Student: The target is an ester cyclase from the PVC group of bacteria: MSEANKALVRRYYAEAMGDLSGIGQLVTNTFVDHHMPPDLPPGPEGVRRFFKDVLGGIFSGLKIEIEFMLAEGDKVDCHFVVTVKHIGDFGDIKARGNVIHLPAISTFRIENGKLAEAWEIYDKDSLLQQMRA

The starting binder is a nanobody: QVQLQESGGGLVQPGGSLRLSCAASGDTSLIIIVGWYRQSPGKQRELVATIVNGRGANHVYSVKGRFTISRENAKNAWYLQMNSLKPEDTGVYYCHASDLFGGGSWGQGTQVTVSS

A model of the two together, with the target as the first chain:
């Protein structure tokens, strides 16, 4: 069960780096990531809009490299590094093509073989500093 | 701090149209997404439509093909065009704007009443 739950998280991030066509098989229809904008719909559509429209408006070349995962019960904790290129203006920060490397931690709750809930933690100040560099 | 002000609500007959406006002021530079919500009598507030800033694309939760969300680029304003209105569309309509990091602000709402 722990290995199946970890595999589900790996597939989620593989979809995030791709076209998200398979995301409906990975997340529940009520899926919520508590650190995405709340104005997104729940479930697969919210995930698609987040990666394609929200992140895709600011960043390109999304690469996610998982460092390690821990699994217990219905939870998976995932330590990873995000690499993106800054291509869209964000507030007063003009895009200059900077490559950003951002360590992050996500936690997922699995329900009936799908991702049901997520939480994220990362260094916002580091992100903004790299965007301004 | 972002302040949002809705306008354009009112009383309309079934089949009519209204255009709601959400005007933003204050520190608006980090707004990335705006949603329109409604709260019908006796119900919880529900998302109706959403649009992502900075993409130039409209992304709308279809209300049976009757509602369209849009942005006025020059005015820091967002609109909800509501056509073919029905009595069940009656409620208080709110806009909500949020940044990339999930922080956000609500407007105070505007009443839409659809009745004969």
């Amino acid at each position: 069960m722990s290995e199946a739950n970890k595999a589900l998280v790996r597939r989620y991030y593989a979809e995030a780096m791709g076209d998200l066509s398979g995301i409906g098989q990975l997340v529940t229809n009520t899926f919520v990531d508590h650190h995405m904008p709340p104005d997104l719909p729940p479930g697969p559509e919210g995930v698609r809009r987040f990666f394609k429209d929200v992140l895709g408006g600011i960043f390109s070349g999304l690469k996610i490299e998982i460092e390690f995962m821990l699994a217990e019960g219905d939870k998976v904790d995932c330590h990873f590094v995000v690499t993106v290129k800054h291509i869209g203006d964000f507030g007063d920060i003009k895009a200059r093509g900077n490559v950003i490397h951002l360590p992050a931690i996500s936690t997922f709750r699995i329900e009936n073989g799908k991702l049901a809930e997520a939480w994220e933690i990362y260094d916002k100040d580091s992100l903004l500093q790299q965007m301004r560099a | 701090q972002v302040q949002l002000q809705e306008s354009g609500g009112g009383l309309v007959q079934p089949g009519g149209s209204l255009r709601l406006s959400c005007a933003a002021s204050g520190d608006t530079s980090l707004i990335i997404i705006v949603g329109w919500y409604r709260q019908s009598p006796g119900k919880q507030r529900e998302l109706v439509a959403t649009i992502v800033n900075g993409r130039g694309a409209n992304h709308v939760y279809s209300v049976k093909g009757r509602f369209t969300i849009s942005r006025e680029n020059a005015k820091n304003a967002w609109y909800l065009q509501m056509n073919s209105l029905k009595p069940e569309d009656t409620g208080v309509y709110y806009c909500h704007a949020s940044d990339l990091f999930g922080g956000g602000s609500w407007g105070q709402g505007t009443q839409v009443t659809v009745s004969s």

Where do they meet?

Tutor: The site includes the target's Pro37 to Pro42 loop, a helical stretch from Glu45 to Ile58, and a patch formed by Phe90, Tyr122, Lys124 and Leu127. Numbering is sequential along each chain, not by an antibody scheme. All structures here are predicted, and the binding outcomes are computed from them rather than measured.

Student: What does p.Gly56Ser do? This glycine in the binder's CDR2 has no consistent target contact.

Tutor: Predicted affinity is about unchanged. The serine hydrogen-bonds to target Asp53, apparently adding little here, and the starting design stays.

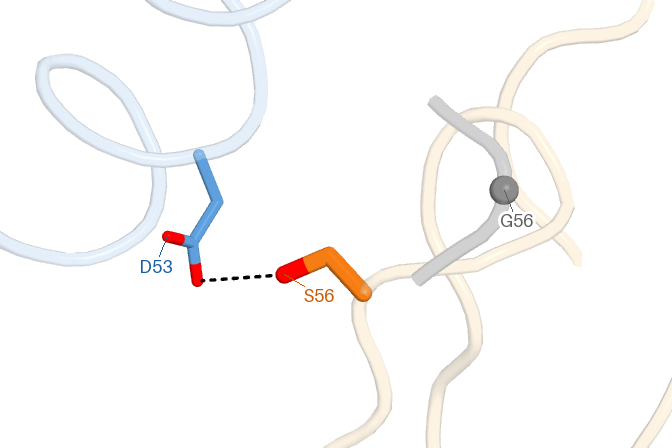
Close-up of p.Gly56Ser near target Asp53, with the old binder overlaid on the new pose; old side chains are gray, new ones orange and target residues blue. Here and below, any dashes link polar atoms that lie close in one sampled model; the text follows the consensus of the predictions, so the two can differ.

Student: And p.His96Trp? The CDR3 histidine lies against target Asp39 and hydrogen-bonds to it.

Tutor: Predicted affinity decreases sharply. Tryptophan rests on target Pro38 instead, and the binder repositions, pulling its Ile33 off target Pro37 and Asp39. The larger ring probably cannot fit where histidine meets the carboxylate.

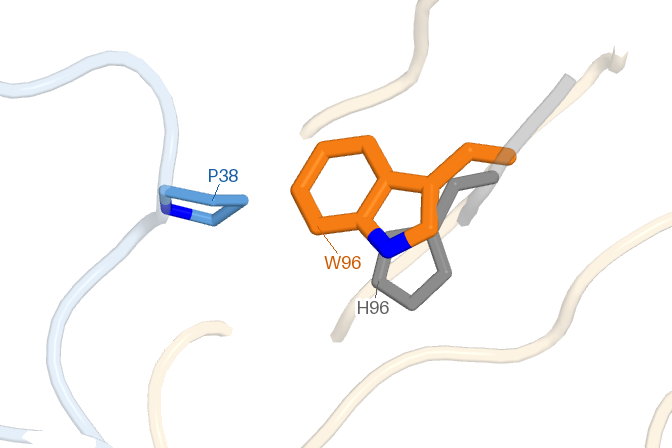
p.His96Trp beside target Pro38, with the old binder overlaid on the new pose.

Student: What about p.Ser98Ile + p.Phe101Ile in CDR3? Ser98 hydrogen-bonds to target Asp39, while Phe101 touches target Phe90, Tyr122, Lys124 and Leu127.

Tutor: There is a large decrease in predicted affinity, and no reliable binding arrangement emerges. Isoleucine might crowd Asp39 or fill the aromatic patch poorly, but this variant cannot separate those explanations.

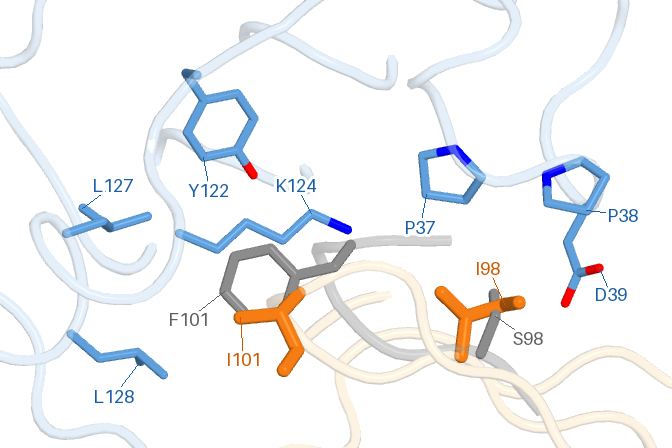
p.Ser98Ile + p.Phe101Ile with target Pro37 to Asp39, Tyr122, Lys124, Leu127 and Leu128.

Student: How does p.Val52Thr + p.Ser98Gly fare? Val52 in CDR2 touches target Asp53 and Val54, and Ser98 bonds to target Asp39.

Tutor: Predicted affinity holds steady, so the starting design remains. Threonine, shaped much like valine, keeps the same neighbors, while glycine only grazes Asp39. The serine's hydrogen bond seems dispensable.

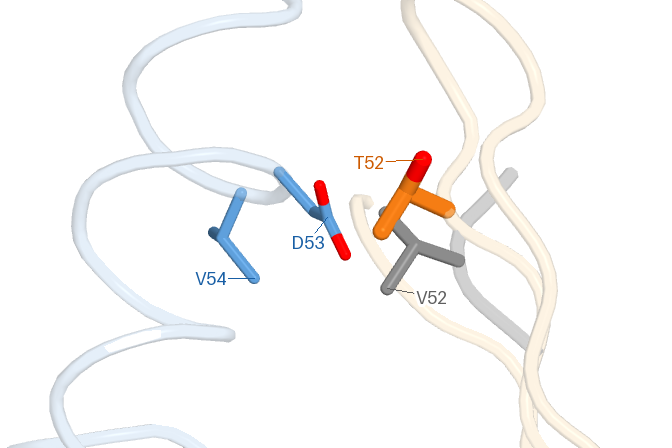
p.Val52Thr with target Asp53 and Val54.

Student: Consider p.Leu30Arg + p.Arg55Tyr + p.Gly102Ser. Leu30 in CDR1 touches target Phe90. Arg55 in CDR2 touches target Asp53, Gly56 and Gly57, bonding to the Gly56 backbone. Gly102 in CDR3 brushes target Pro37 and Pro38.

Tutor: Predicted affinity increases, making this the best design so far. Arg30 keeps the Phe90 contact and forms a salt bridge with target Asp92, though near the like-charged target Arg132. Tyr55 makes only glancing contacts, and Ser102 meets target His35. In the framework, binder Tyr37 gains a hydrogen bond to the target's Pro38 backbone. No single substitution can take the credit.

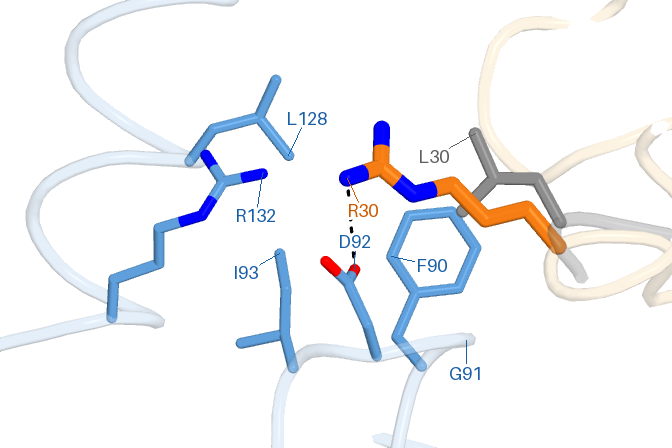
p.Leu30Arg with target Phe90 to Ile93, Leu128 and Arg132.

Student: What if p.Arg30Glu reverses the charge of that arginine, which touches target Phe90 and pairs with Asp92?

Tutor: Predicted affinity hardly moves, and Arg30 is kept. Glutamate loses the salt bridge but still lies against Phe90. Either charge is tolerated, suggesting that the salt bridge contributes little overall.

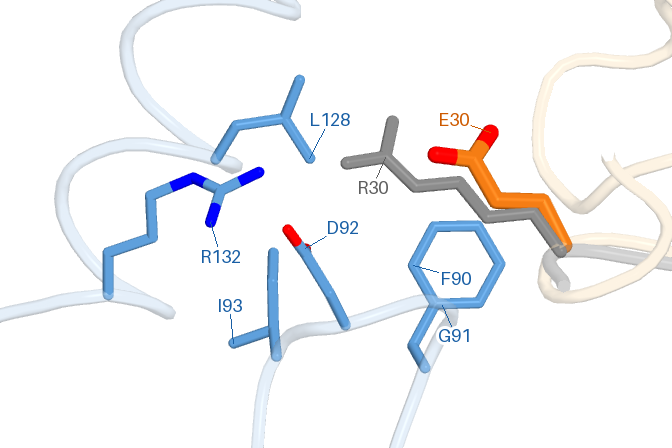
p.Arg30Glu with target Phe90 to Ile93, Leu128 and Arg132.

Student: And p.Val52Ile + p.Ser102Gln? Val52 sits against target Asp53 and Val54, and Ser102 against target His35.

Tutor: This leaves predicted affinity about level, and neither substitution is kept. Isoleucine has the same partners as valine, and glutamine adds a bond to the target's His34 backbone. The binder's Ile32 and Leu100 lose contact with target Ile58, perhaps offsetting that addition.

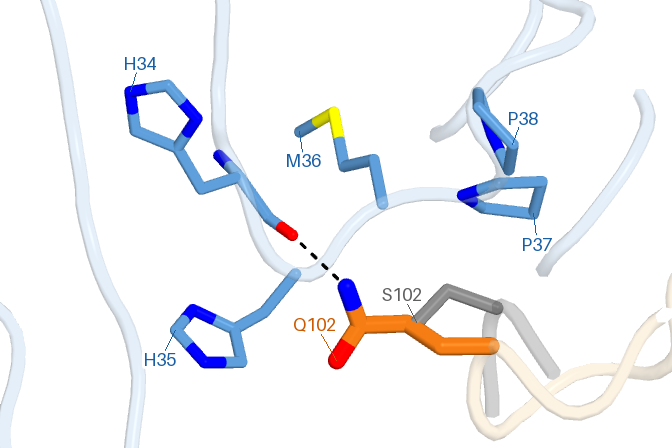
p.Ser102Gln with target His34 to Pro38.

Student: What happens with p.Arg30Trp + p.Val52Ile? Arg30 engages target Phe90 and Asp92, and Val52 target Asp53 and Val54.

Tutor: Predicted affinity decreases steeply. The binder settles differently, with Trp30 against target Lys124 and Leu128 and Ile52 away from its helix. Binder Ser29 loses its backbone bond to target Gly91. Since Ile52 is tolerated in the previous variant, tryptophan's bulk is the likelier cause.

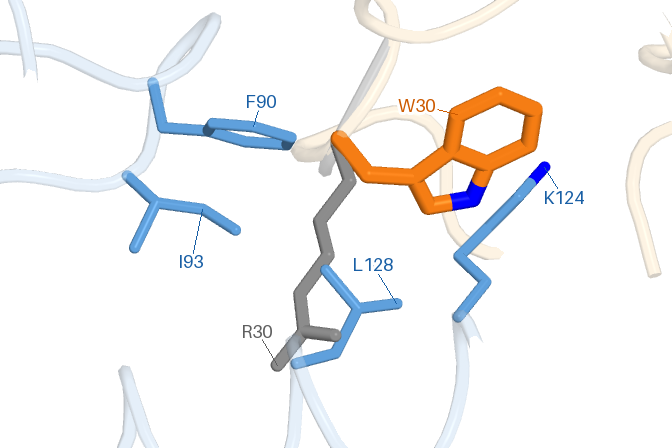
p.Arg30Trp with target Phe90, Ile93, Lys124 and Leu128, the old binder overlaid on the new pose.

Student: What about p.Ile33Pro? This CDR1 isoleucine nestles against target Pro37, Asp39 and Leu40.

Tutor: A large decrease in predicted affinity follows. Proline makes no lasting contact, the binder moves, and its Ile32 leaves target Ile58 and Phe90. Proline probably removes useful nonpolar packing and may also distort the backbone.

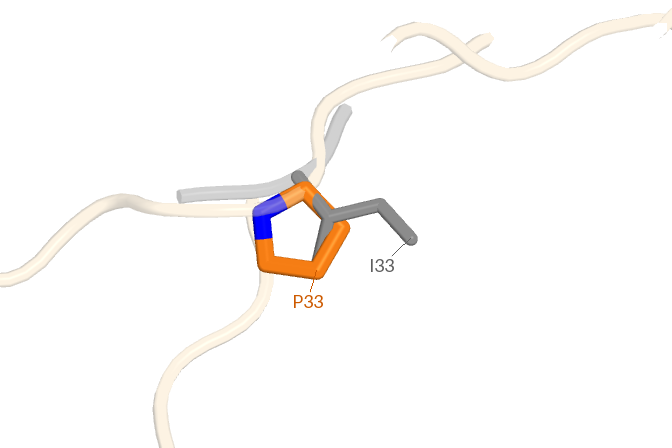
p.Ile33Pro, with the old binder overlaid on the new pose and no target residue near enough to draw.

Student: How about p.Tyr55Gln + p.Phe101Ile? Tyr55 skims target Gly57 and Asp89. Phe101 touches target Phe90, Tyr122, Lys124, Leu127 and Leu128.

Tutor: Predicted affinity stays much the same, and the best design so far stands. Glutamine also just skims the surface, while isoleucine keeps the patch apart from Tyr122. A nonaromatic hydrophobe seems sufficient there, which points to Ile98 as the problem in the earlier pairing.

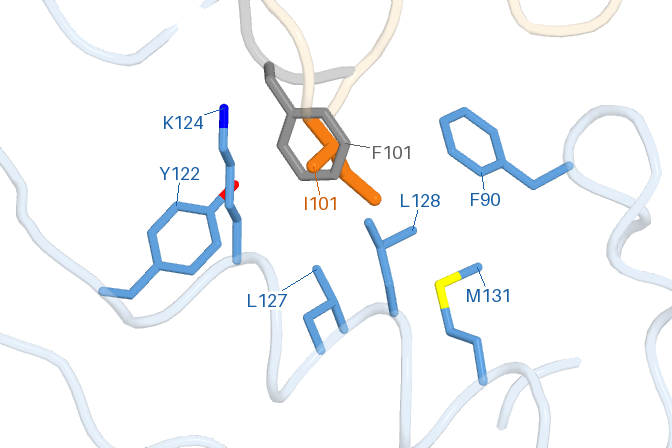
p.Phe101Ile with target Phe90, Tyr122, Lys124, Leu127, Leu128 and Met131.

Student: And p.Asn58Trp + p.Ser102Gly? Asn58 in CDR2 has no regular partner, and Ser102 touches target His35.

Tutor: Predicted affinity increases, and this becomes the best design so far. Trp58 spreads across target Pro41, Glu45 and Arg49, while Gly102 gives up His35. The binder's Asn53 now bonds to the target's Asp53 backbone, and the binder's Gly56 backbone to target Arg49. A broad ring suits proline and the carbon stretches of long charged side chains, so tryptophan plausibly helps, although its effect is not isolated.

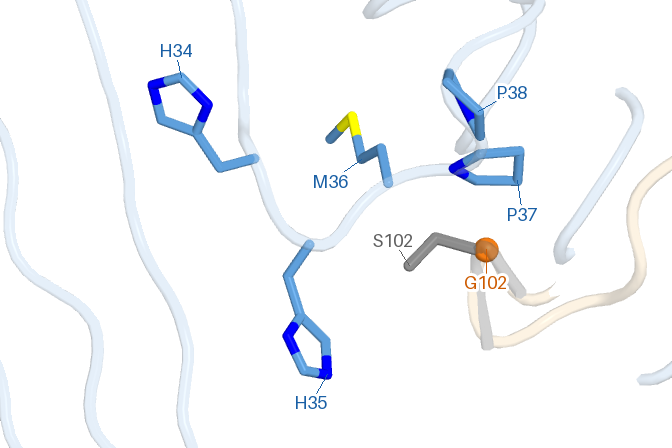
p.Ser102Gly with target His34 to Pro38.

Student: What does p.His96Tyr do? The histidine still touches and hydrogen-bonds to target Asp39.

Tutor: It decreases predicted affinity greatly. Tyrosine lies against target Pro38 and Asp39 without that bond, and binder Tyr37 loses its own bond to Asp39. As with tryptophan, a larger ring seems to disrupt the polar arrangement around the carboxylate.

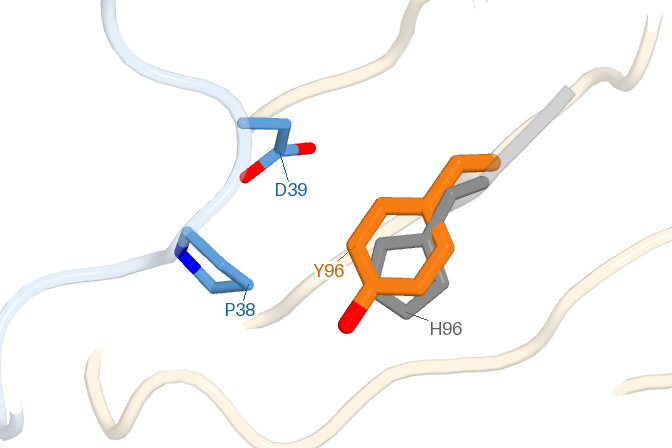
p.His96Tyr with target Pro38 and Asp39.

Student: What about p.Gly56Ser in this background, where the glycine's backbone bonds to target Arg49?

Tutor: Here predicted affinity increases, so Ser56 joins the best design so far. It hydrogen-bonds to target Arg49 and Asp53. Binder Tyr55 also bonds to that aspartate, and Trp58 reaches target Pro42. The same substitution is neutral in the starting design, so the intervening changes probably position CDR2 to use the hydroxyl.

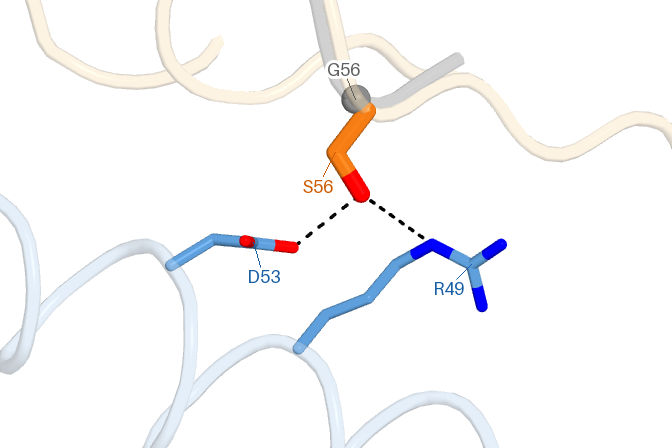
p.Gly56Ser with target Arg49 and Asp53.

Student: And p.Ile33Arg, at the isoleucine against target Pro37, Asp39 and Leu40?

Tutor: Predicted affinity decreases drastically, with no trustworthy model of the complex. Despite the nearby aspartate, a long charged side chain probably fits poorly against proline and leucine. Together with p.Ile33Pro, this suggests a need for isoleucine's nonpolar shape.

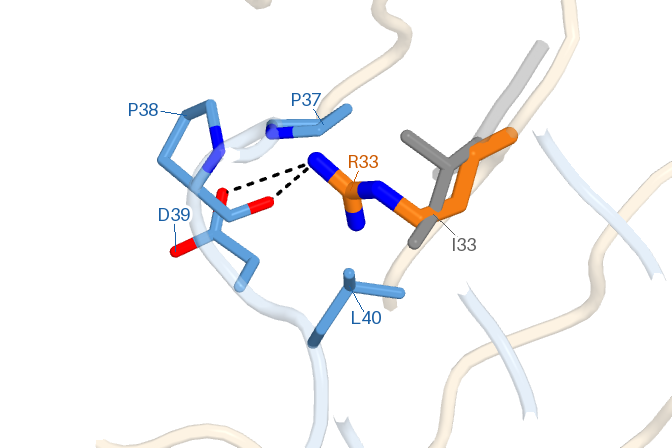
p.Ile33Arg with target Pro37 to Leu40.

Student: How does p.Asn53His fare? This CDR2 asparagine bonds to the backbone of target Asp53.

Tutor: There is no clear change in predicted affinity, so asparagine stays. Histidine bonds to the backbone of target Asp53 and Val54 and touches target Gly57 and Ile58. However, binder Tyr55 loses its bond and Trp58 leaves target Pro42, so gains and losses may cancel.

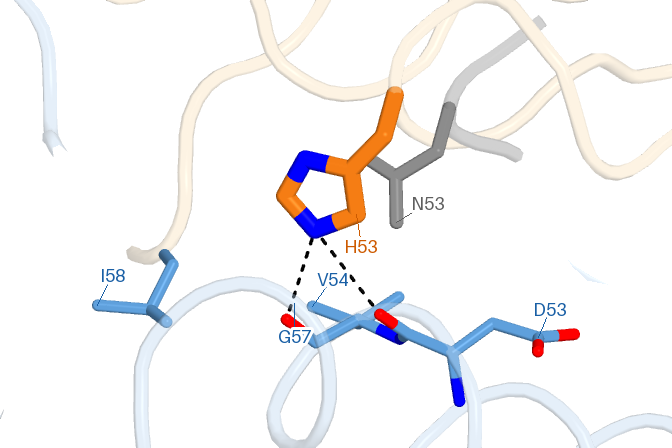
p.Asn53His with target Asp53, Val54, Gly57 and Ile58.

Student: What about p.Tyr55Gly + p.Trp58Lys? Tyr55 touches and bonds to target Asp53, and Trp58 covers target Pro41, Pro42, Glu45 and Arg49.

Tutor: Predicted affinity decreases. Neither new residue holds a contact, and binder Ser56 loses its bonds to target Arg49 and Asp53. The aromatic side chains may support that network, though their separate contributions are unresolved.

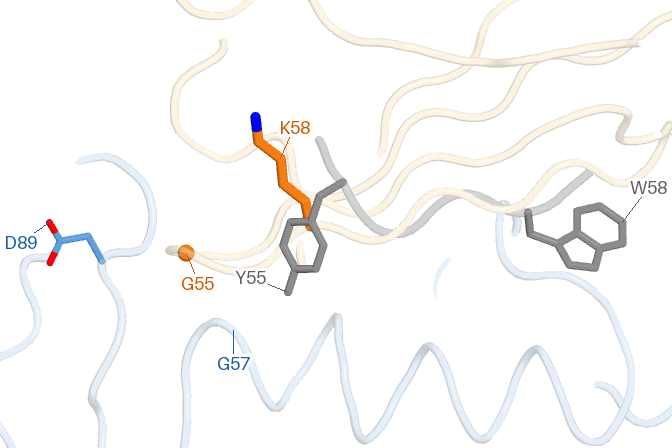
p.Tyr55Gly + p.Trp58Lys with target Gly57 and Asp89, the old binder overlaid on the new pose.

Student: And p.Leu100Tyr? This CDR3 leucine touches target Ile58, Phe59 and Phe90.

Tutor: Predicted affinity is essentially unchanged, and leucine is retained. Tyrosine keeps those partners and also reaches target Phe50, Val54 and Leu55. This nonpolar pocket seems to have spare room, but the contacts do not explain why filling it brings no gain.

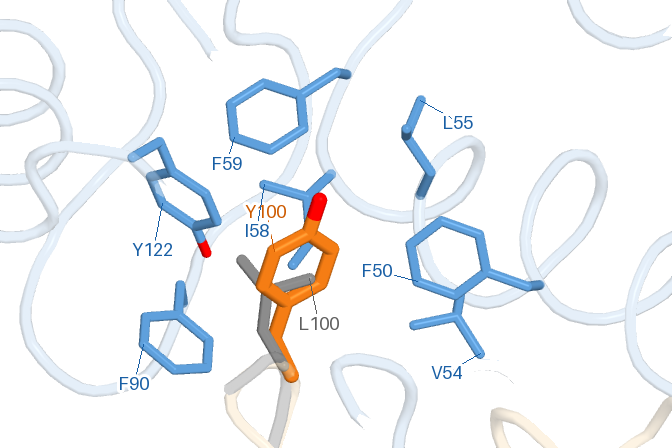
p.Leu100Tyr with target Phe50, Val54, Leu55, Ile58, Phe59, Phe90 and Tyr122.

Student: What does p.Ser98Leu do, replacing the serine bonded to target Asp39?

Tutor: The result is a decrease in predicted affinity. Leucine presses against target Pro37, Pro38 and Asp39, and binder Ile33 loses its Asp39 contact. Because glycine is tolerated here, nonpolar bulk beside the carboxylate is a likelier cause than the missing bond.

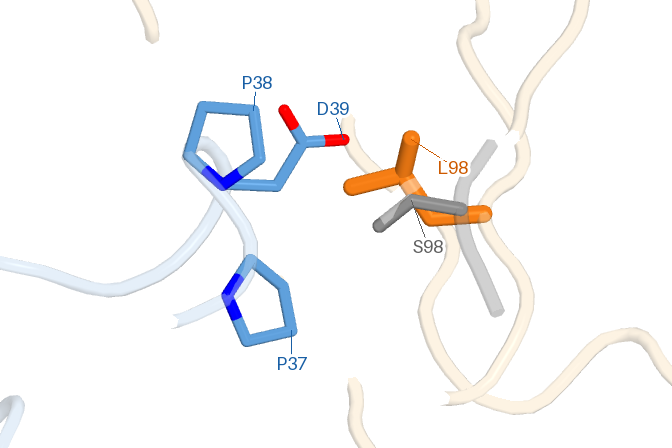
p.Ser98Leu with target Pro37, Pro38 and Asp39.

Student: Which design is best overall?

Tutor: The one carrying p.Leu30Arg + p.Arg55Tyr + p.Gly56Ser + p.Asn58Trp, with position 102 back at glycine. Its predicted affinity shows a large increase over the start, and its interface is modelled confidently.

Its sequence is: QVQLQESGGGLVQPGGSLRLSCAASGDTSRIIIVGWYRQSPGKQRELVATIVNGYSAWHVYSVKGRFTISRENAKNAWYLQMNSLKPEDTGVYYCHASDLFGGGSWGQGTQVTVSS

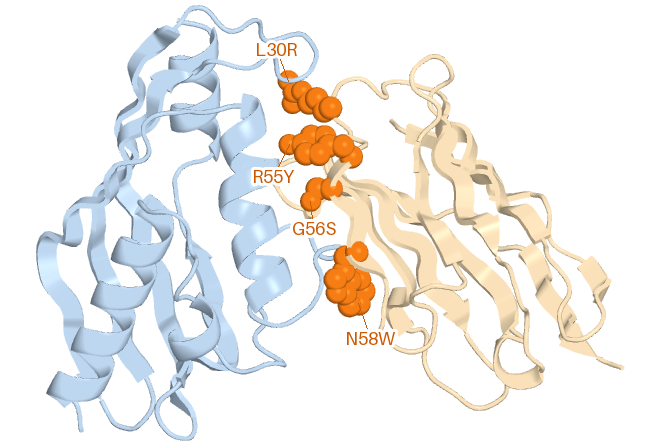
The whole final complex, with the target pale blue, the binder pale orange and side chains that differ from the start as orange spheres.

Student: So what does this target want from a binder?

Tutor: The predictions favor a close polar fit around target Asp39, with binder His96 and Tyr37 donating hydrogen bonds, a small residue at 98, and nonpolar Ile33 against the same loop. Along the target's Arg49 and Asp53 helix, they favor Ser56's hydroxyl with Tyr55 and Trp58 nearby, the tryptophan covering target Pro41 and Pro42. Around target Phe90, they favor largely nonpolar side chains at binder positions 100 and 101, with some freedom of size, and accept either charge at 30.

They disfavor larger rings at 96, bulky hydrophobes at 98, proline or arginine at 33, removing the aromatics at 55 and 58 together, and probably tryptophan at 30.